# A nanobody interface on L-rhamnose mutarotase

The target is L-rhamnose mutarotase from Sphingobacterium, an enzyme that interconverts the two anomers of the sugar L-rhamnose. Its binding site comprises two helical stretches and their adjoining loops, and the binder is a nanobody (VHH) of 115 residues.

Target sequence: MDIITRKIGNVQKQHHQIVKRYCLILDLIDEKHLINEYISAHSEKNHWKEIRRGLREIGILEMEIYVYGNRLVMIVETGLDFDWEVAFSKLETLPRQVEWETKMSFFQRTKGERPDEKWLMMDRIFHLYDSEAL

Starting nanobody: QVQLQESGGGLVQPGGSLRLSCAASGSVTDDMMMGWYRQPPGKQREWVATILGDGTTYYADSVKGRFAISRDNAKNTVYLQMNDLKPEDTAVYYCNARTPDVDSWGQGTQVTVSS

A model of the two together, with the target as the first chain:
Amino acid sequence: MDIITRKIGNVQKQHHQIVKRYCLILDLIDEKHLINEYISAHSEKNHWKEIRRGLREIGILEMEIYVYGNRLVMIVETGLDFDWEVAFSKLETLPRQVEWETKMSFFQRTKGERPDEKWLMMDRIFHLYDSEAL
Amino acid sequence: QVQLQESGGGLVQPGGSLRLSCAASGSVTDDMMMGWYRQPPGKQREWVATILGDGTTYYADSVKGRFAISRDNAKNTVYLQMNDLKPEDTAVYYCNARTPDVDSWGQGTQVTVSS
């Protein structure tokens, strides 16, 4: 592995439509072993296929979760007509979603029970293009 | 508020076994995450084992296959069965209970593994 100062991007899927982006935060319990188990649960080997399927079914086009220390940042992309509250309410009716969220809640420092209650929206303070360029 | 009291520590020979107990009282719920930690002499406290509210268990590599965490929700008690004990397992063992609003610790129980 290269030294820690190298910046490496993640290749993104192209969606061939205008998307909007959500950026949210959630803190994990600040215990190394618990953070490691949370990360492991999201790996390709261990992640439950029903979870990815449900997220795509409710209209999510892309979802990434990043970790630094005990803080998670979640990036979500959707079509313009996506309604977050309606979609995530539907998510909880899909296979294994409540089971997954309950298990993940053991690792999380949060008061909410559903994803839209747990993850806090971040403010975008800078955008490369001003409103005239859009 | 959750109060925790450990018991079952003591002196044991290498290869021996002990069972630690952690009795929880107060605002105890069945979905609390419970765990065991230990502080060896002159070292930082280290994680040993965790049991989730759904019964899922996790273990530190140093104790896998030798220790077993379990819970009895009817008694609000968590156990640590320690088998094949080694001198490096000597420590004060602490019980921990967690929810988003709770992070409670017991006072600890001494385990000494010596011939």

On the target, one stretch presents H33, L34 and E37, preceded by loop residues I29 and E31. The other presents K103, S105, F106 and F107, followed by a loop running from Q108 to K111. Numbering is sequential along each chain and follows no antibody scheme.

All structures and effects described here are computed, and none has been confirmed by experiment. Each mutant is compared with the reference, the best design so far, which at first is the starting nanobody.

## The CDR2 turn and positions in CDR1

The first swap, T56→Q in the binder's CDR2, makes predicted binding much weaker. In the reference, T56 forms a hydrogen bond with the target's K103, whereas the mutant cannot be placed on the target with confidence. Glutamine can also accept a hydrogen bond, but its polar group lies farther from the backbone, which may spoil the geometry.

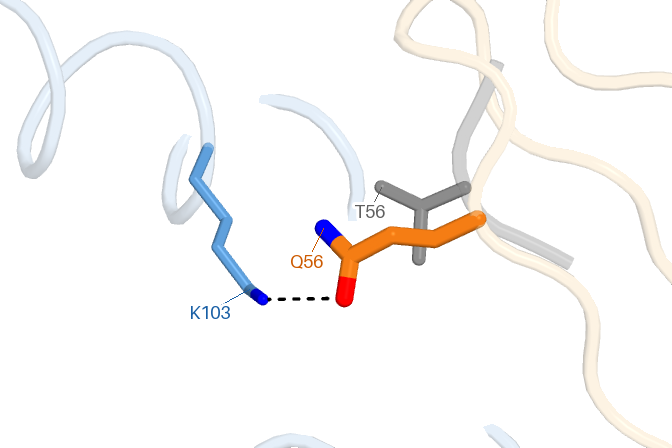
T56→Q beside the target's K103, with the old side chain in gray, the new one in orange and target residues in blue. These views use one predicted model apiece and draw its polar contacts as dashes; the description keeps to bonds found in a majority of the models.

With D54→Y, two residues earlier, predicted affinity decreases sharply. The binder's D54 makes a salt bridge with the same target lysine, K103, and the mutant has no reliable pose. Tyrosine removes the negative charge and adds a bulky ring, and either change could explain the loss.

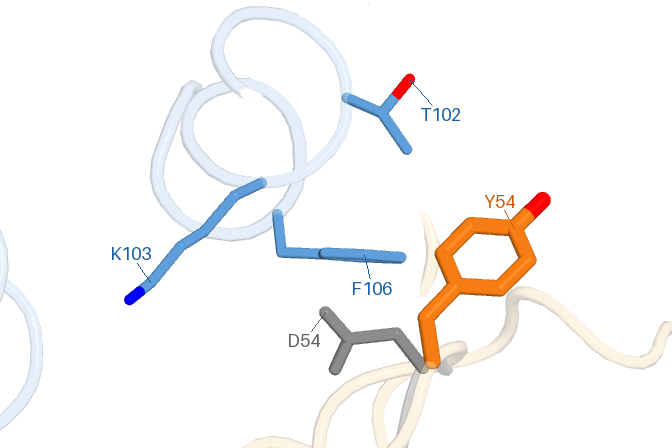
D54→Y with the target's T102, K103 and F106.

T29→S in CDR1 leaves predicted affinity essentially unchanged. Neither threonine nor serine keeps steady contact with the target here, so the missing methyl group appears to matter little. The reference retains threonine.

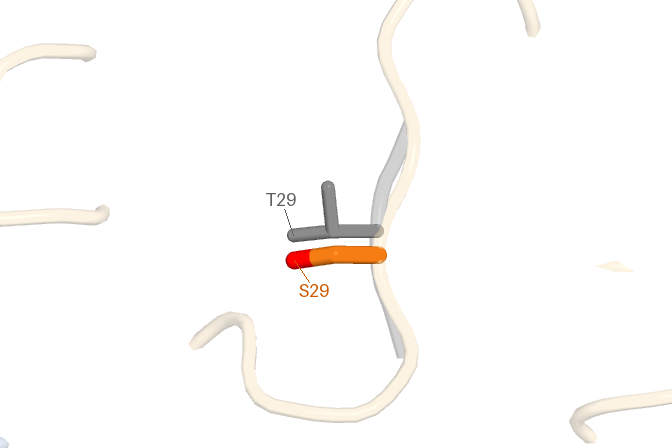
T29→S, with no target residue near enough to be drawn.

Back in CDR2, T56→N is strongly disfavored by the calculation. A well-defined complex with a hydrogen bond to the target's K103 again gives way to an uncertain placement. Asparagine is shorter than glutamine, so excess length is unlikely to be the whole explanation. Both amides lack threonine's hydroxyl and its branching next to the backbone, which suggests that the position needs a particular shape as well as polarity.

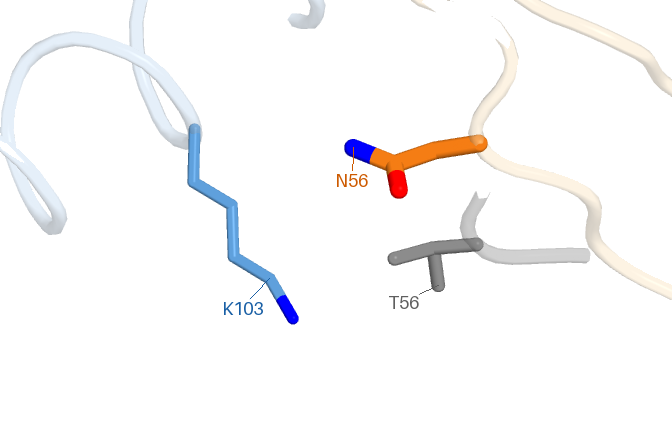
T56→N next to the target's K103.

For M34→F in the binder's CDR1, predicted binding is about as strong as before. Neither side chain makes lasting contact with the target. This position usually faces into the core of a nanobody, where one hydrophobic residue may stand in for another. The swap is not kept.

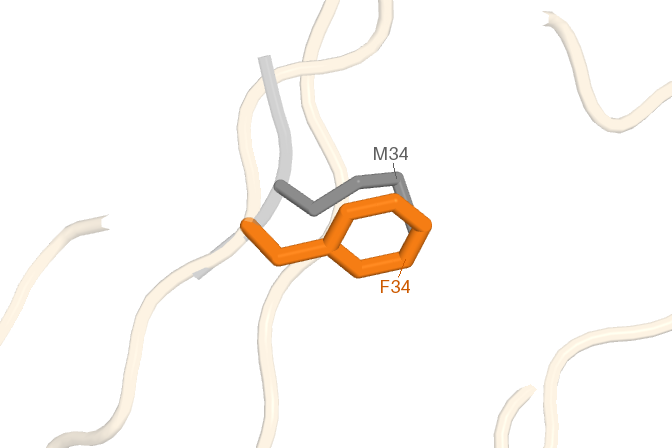
M34→F, which has no target residue close enough to show.

## The flanks of CDR2

Predicted affinity is far lower with T50→L. The binder's T50 only grazes the target's H33, yet with leucine no dependable pose emerges. The binder's framework residues Y37 and W47 both rest against that histidine, and W47 also hydrogen-bonds to it. A larger, nonpolar side chain plausibly crowds this arrangement.

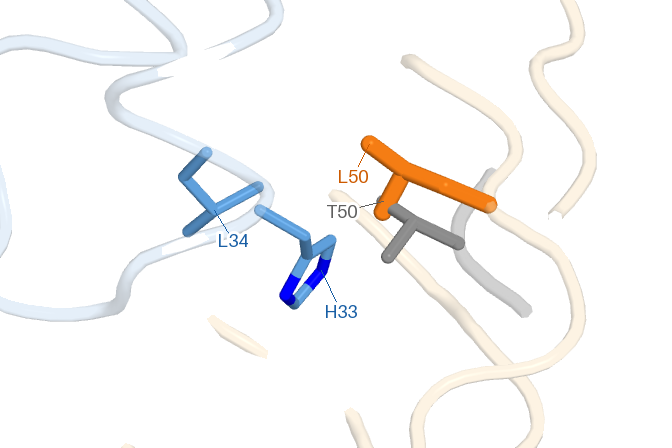
T50→L with the target's H33 and L34.

## CDR3 and the neighboring target surface

R98→L in CDR3 greatly weakens predicted binding. The binder's arginine lies against the target's I29 and E31 and forms a salt bridge with the glutamate. The mutant's position on the target is uncertain. Leucine offers a hydrophobic surface but cannot pair with a carboxylate, so the lost charge is a likely cause.

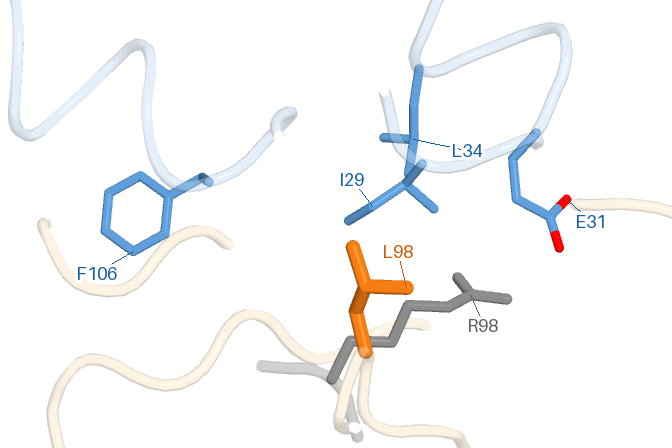
R98→L laid onto the reference pose, with the target's I29, E31, L34 and F106.

G53→Y, in the CDR2 turn, is disfavored by the calculation. The binder's glycine makes only a glancing contact with the target's F106. A tyrosine might in principle stack against that ring, but the mutant yields no trustworthy pose. The turn may lack room for it, or may depend on backbone angles that glycine adopts most easily.

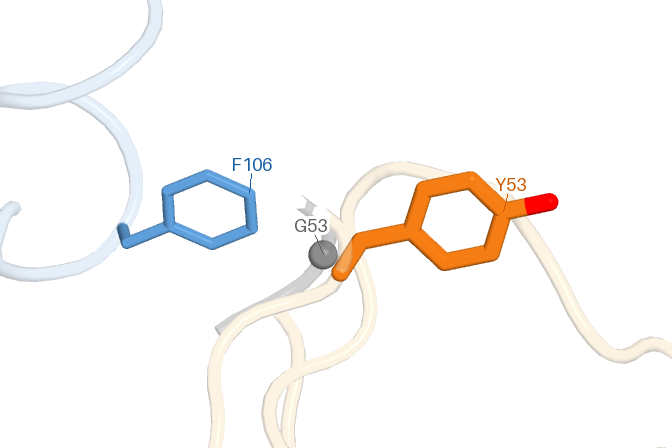
G53→Y near the target's F106.

With R98→K, predicted affinity is neither clearly higher nor lower. Lysine preserves the salt bridge and packing with the target's E31 but no longer lies against I29, while elsewhere the binder's D54 gains contact with the target's F106. Set beside the leucine mutant, this suggests that a positive charge on a long side chain matters more than arginine itself. R98 stays in the reference.

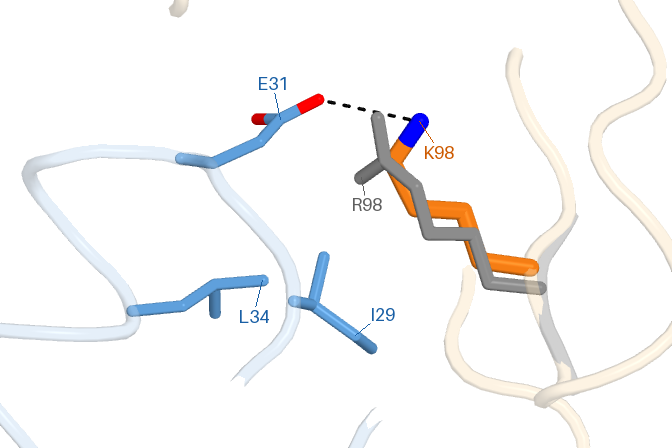
R98→K with the target's I29, E31 and L34.

The calculation is largely indifferent to P100→A. The binder's proline sits against the target's T110, whereas alanine only brushes Q108 and T110. Neither the ring's packing nor its restraint on the backbone seems essential in this pose, and the swap is set aside.

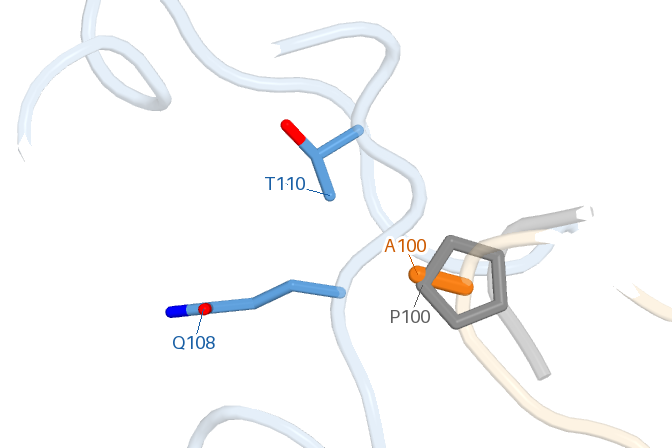
P100→A alongside the target's Q108 and T110.

## CDR1 and the strands of CDR2

M34→Y increases predicted affinity, and this mutant becomes the reference. Like methionine, the binder's new tyrosine has no steady contact with the target. D54 now packs against the target's F106, but that contact also appears with R98→K, where it brings no net gain. The contacts therefore do not explain the result. Since phenylalanine is neutral at position 34, the tyrosine hydroxyl may be responsible, perhaps by adjusting how the binder holds its loops.

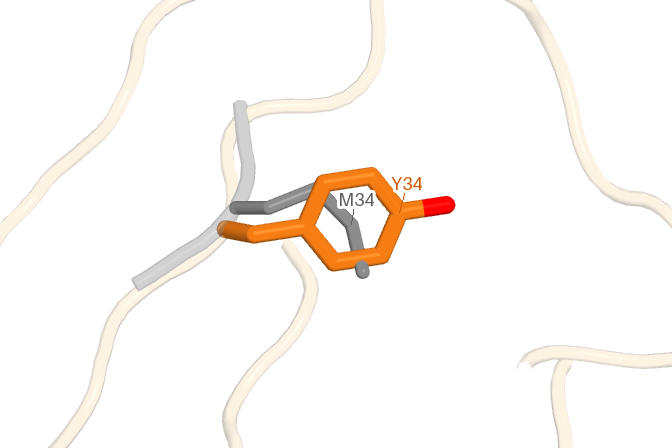
M34→Y, with no target residue within drawing range.

When T50→L is made in the reference carrying Y34, predicted binding is much weaker. Here the binder's T50 forms a hydrogen bond with the target's H33, which a leucine side chain cannot do, and the mutant again lacks a credible pose. The same result in two backgrounds suggests that the space beside this histidine suits a small, polar residue.

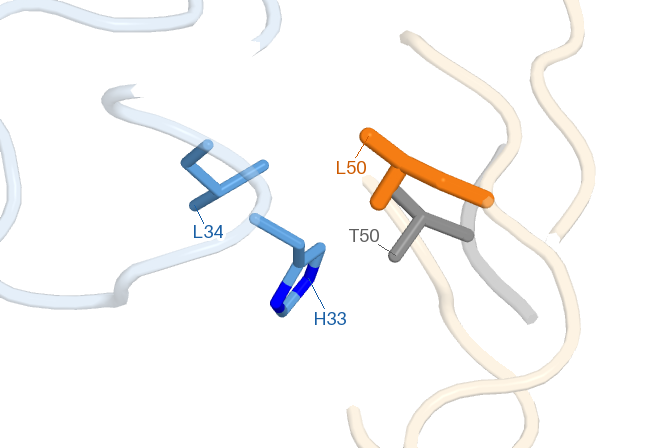
T50→L in the Y34 background, with the target's H33 and L34.

Y58→D leaves predicted affinity at about the reference level. The binder's tyrosine rests on the target's E37 and F107, while aspartate instead puts a negative charge near E37, and the pose shifts. The binder's L52 loses contact with the target's F106 and F107, and D54 loses its contact with F106. In exchange, the binder's D31 meets F106, and P100 meets S105 and F106. The new contacts may offset the losses, so a neutral outcome need not mean an unchanged interface. Y58 is retained.

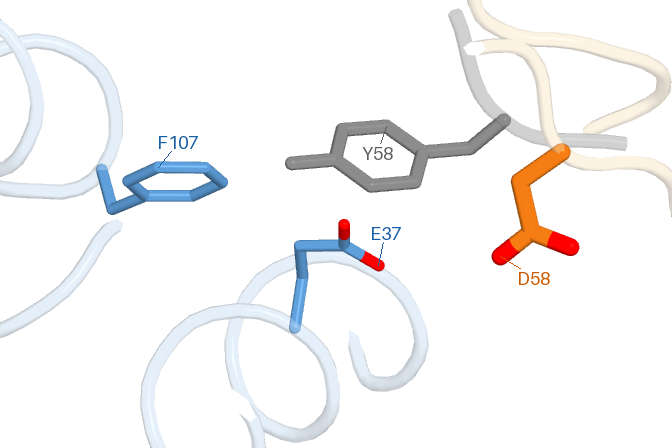
Y58→D with the target's E37 and F107.

T57→I is favored by the calculation and joins Y34 in the reference. Neither residue at binder position 57 touches the target consistently, and the one change in contacts is that L52 no longer packs on the target's F107. That offers no evident reason for the gain. Isoleucine keeps threonine's branched shape while replacing the hydroxyl with hydrocarbon, so an indirect effect on the CDR2 strand is possible.

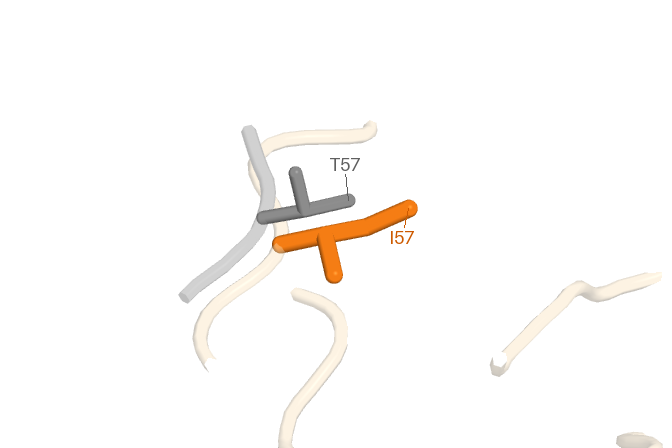
T57→I, where no target residue lies close enough to appear.

Predicted affinity is higher with D31→I in CDR1, and the swap is carried forward. The binder's aspartate lightly touches the target's F106, whereas isoleucine makes no steady contact. Instead, the neighboring M32 packs against F106, and the backbone of the binder's P100 gains a hydrogen bond to the target's R109. The binder's R98 also comes close to R109, a potentially repulsive pairing. The benefit seems indirect, with the loops settling differently against the target.

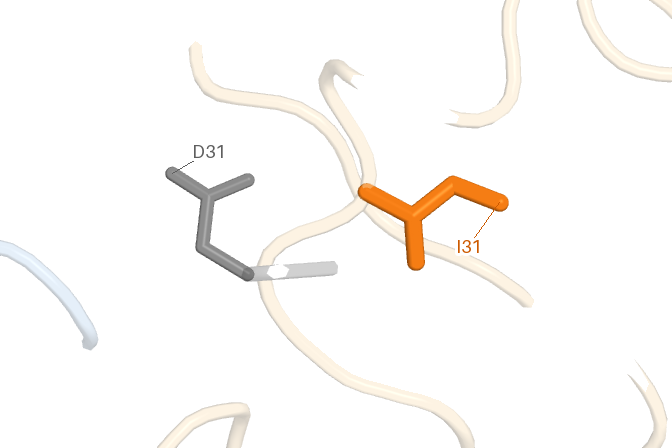
D31→I with the previous binder laid onto the new pose and no target residue near enough to be drawn.

## The assembled interface

The best design combines M34→Y, T57→I and D31→I. Its predicted binding is much stronger than that of the starting nanobody, although the modelled interface is only moderately confident. None of the new side chains is in steady contact with the target.

Final nanobody: QVQLQESGGGLVQPGGSLRLSCAASGSVTDIMMYGWYRQPPGKQREWVATILGDGTIYYADSVKGRFAISRDNAKNTVYLQMNDLKPEDTAVYYCNARTPDVDSWGQGTQVTVSS

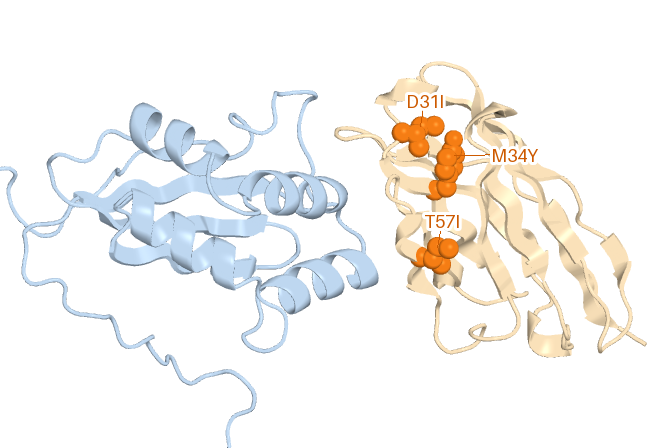
The whole final complex, with the target in pale blue, the binder in pale orange and the side chains that differ from the start as orange spheres.

## What the target asks of a binder

The predictions favor a binder that meets the site's polar groups with closely matched partners. The target's K103 pairs with an aspartate at binder position 54 and a threonine at 56. The target's E31 calls for a long, positive side chain at 98, either arginine or lysine. The target's H33 takes hydrogen bonds from the binder's T50 and W47.

In the final model, the binder's M32, M33 and L52 supply nonpolar packing against the target's F106, and M33 also covers L34. The target's R109 is held by the backbone of the binder's T99 and P100 and by a salt bridge with D103. Of these binder positions only 100 is varied, and it tolerates alanine.

The calculation disfavors leucine at binder positions 50 and 98, tyrosine at 53 and 54, and either amide at 56. It favors keeping the direct polar contacts intact, with tyrosine at 34 and isoleucine at 31 and 57 just outside the contact surface.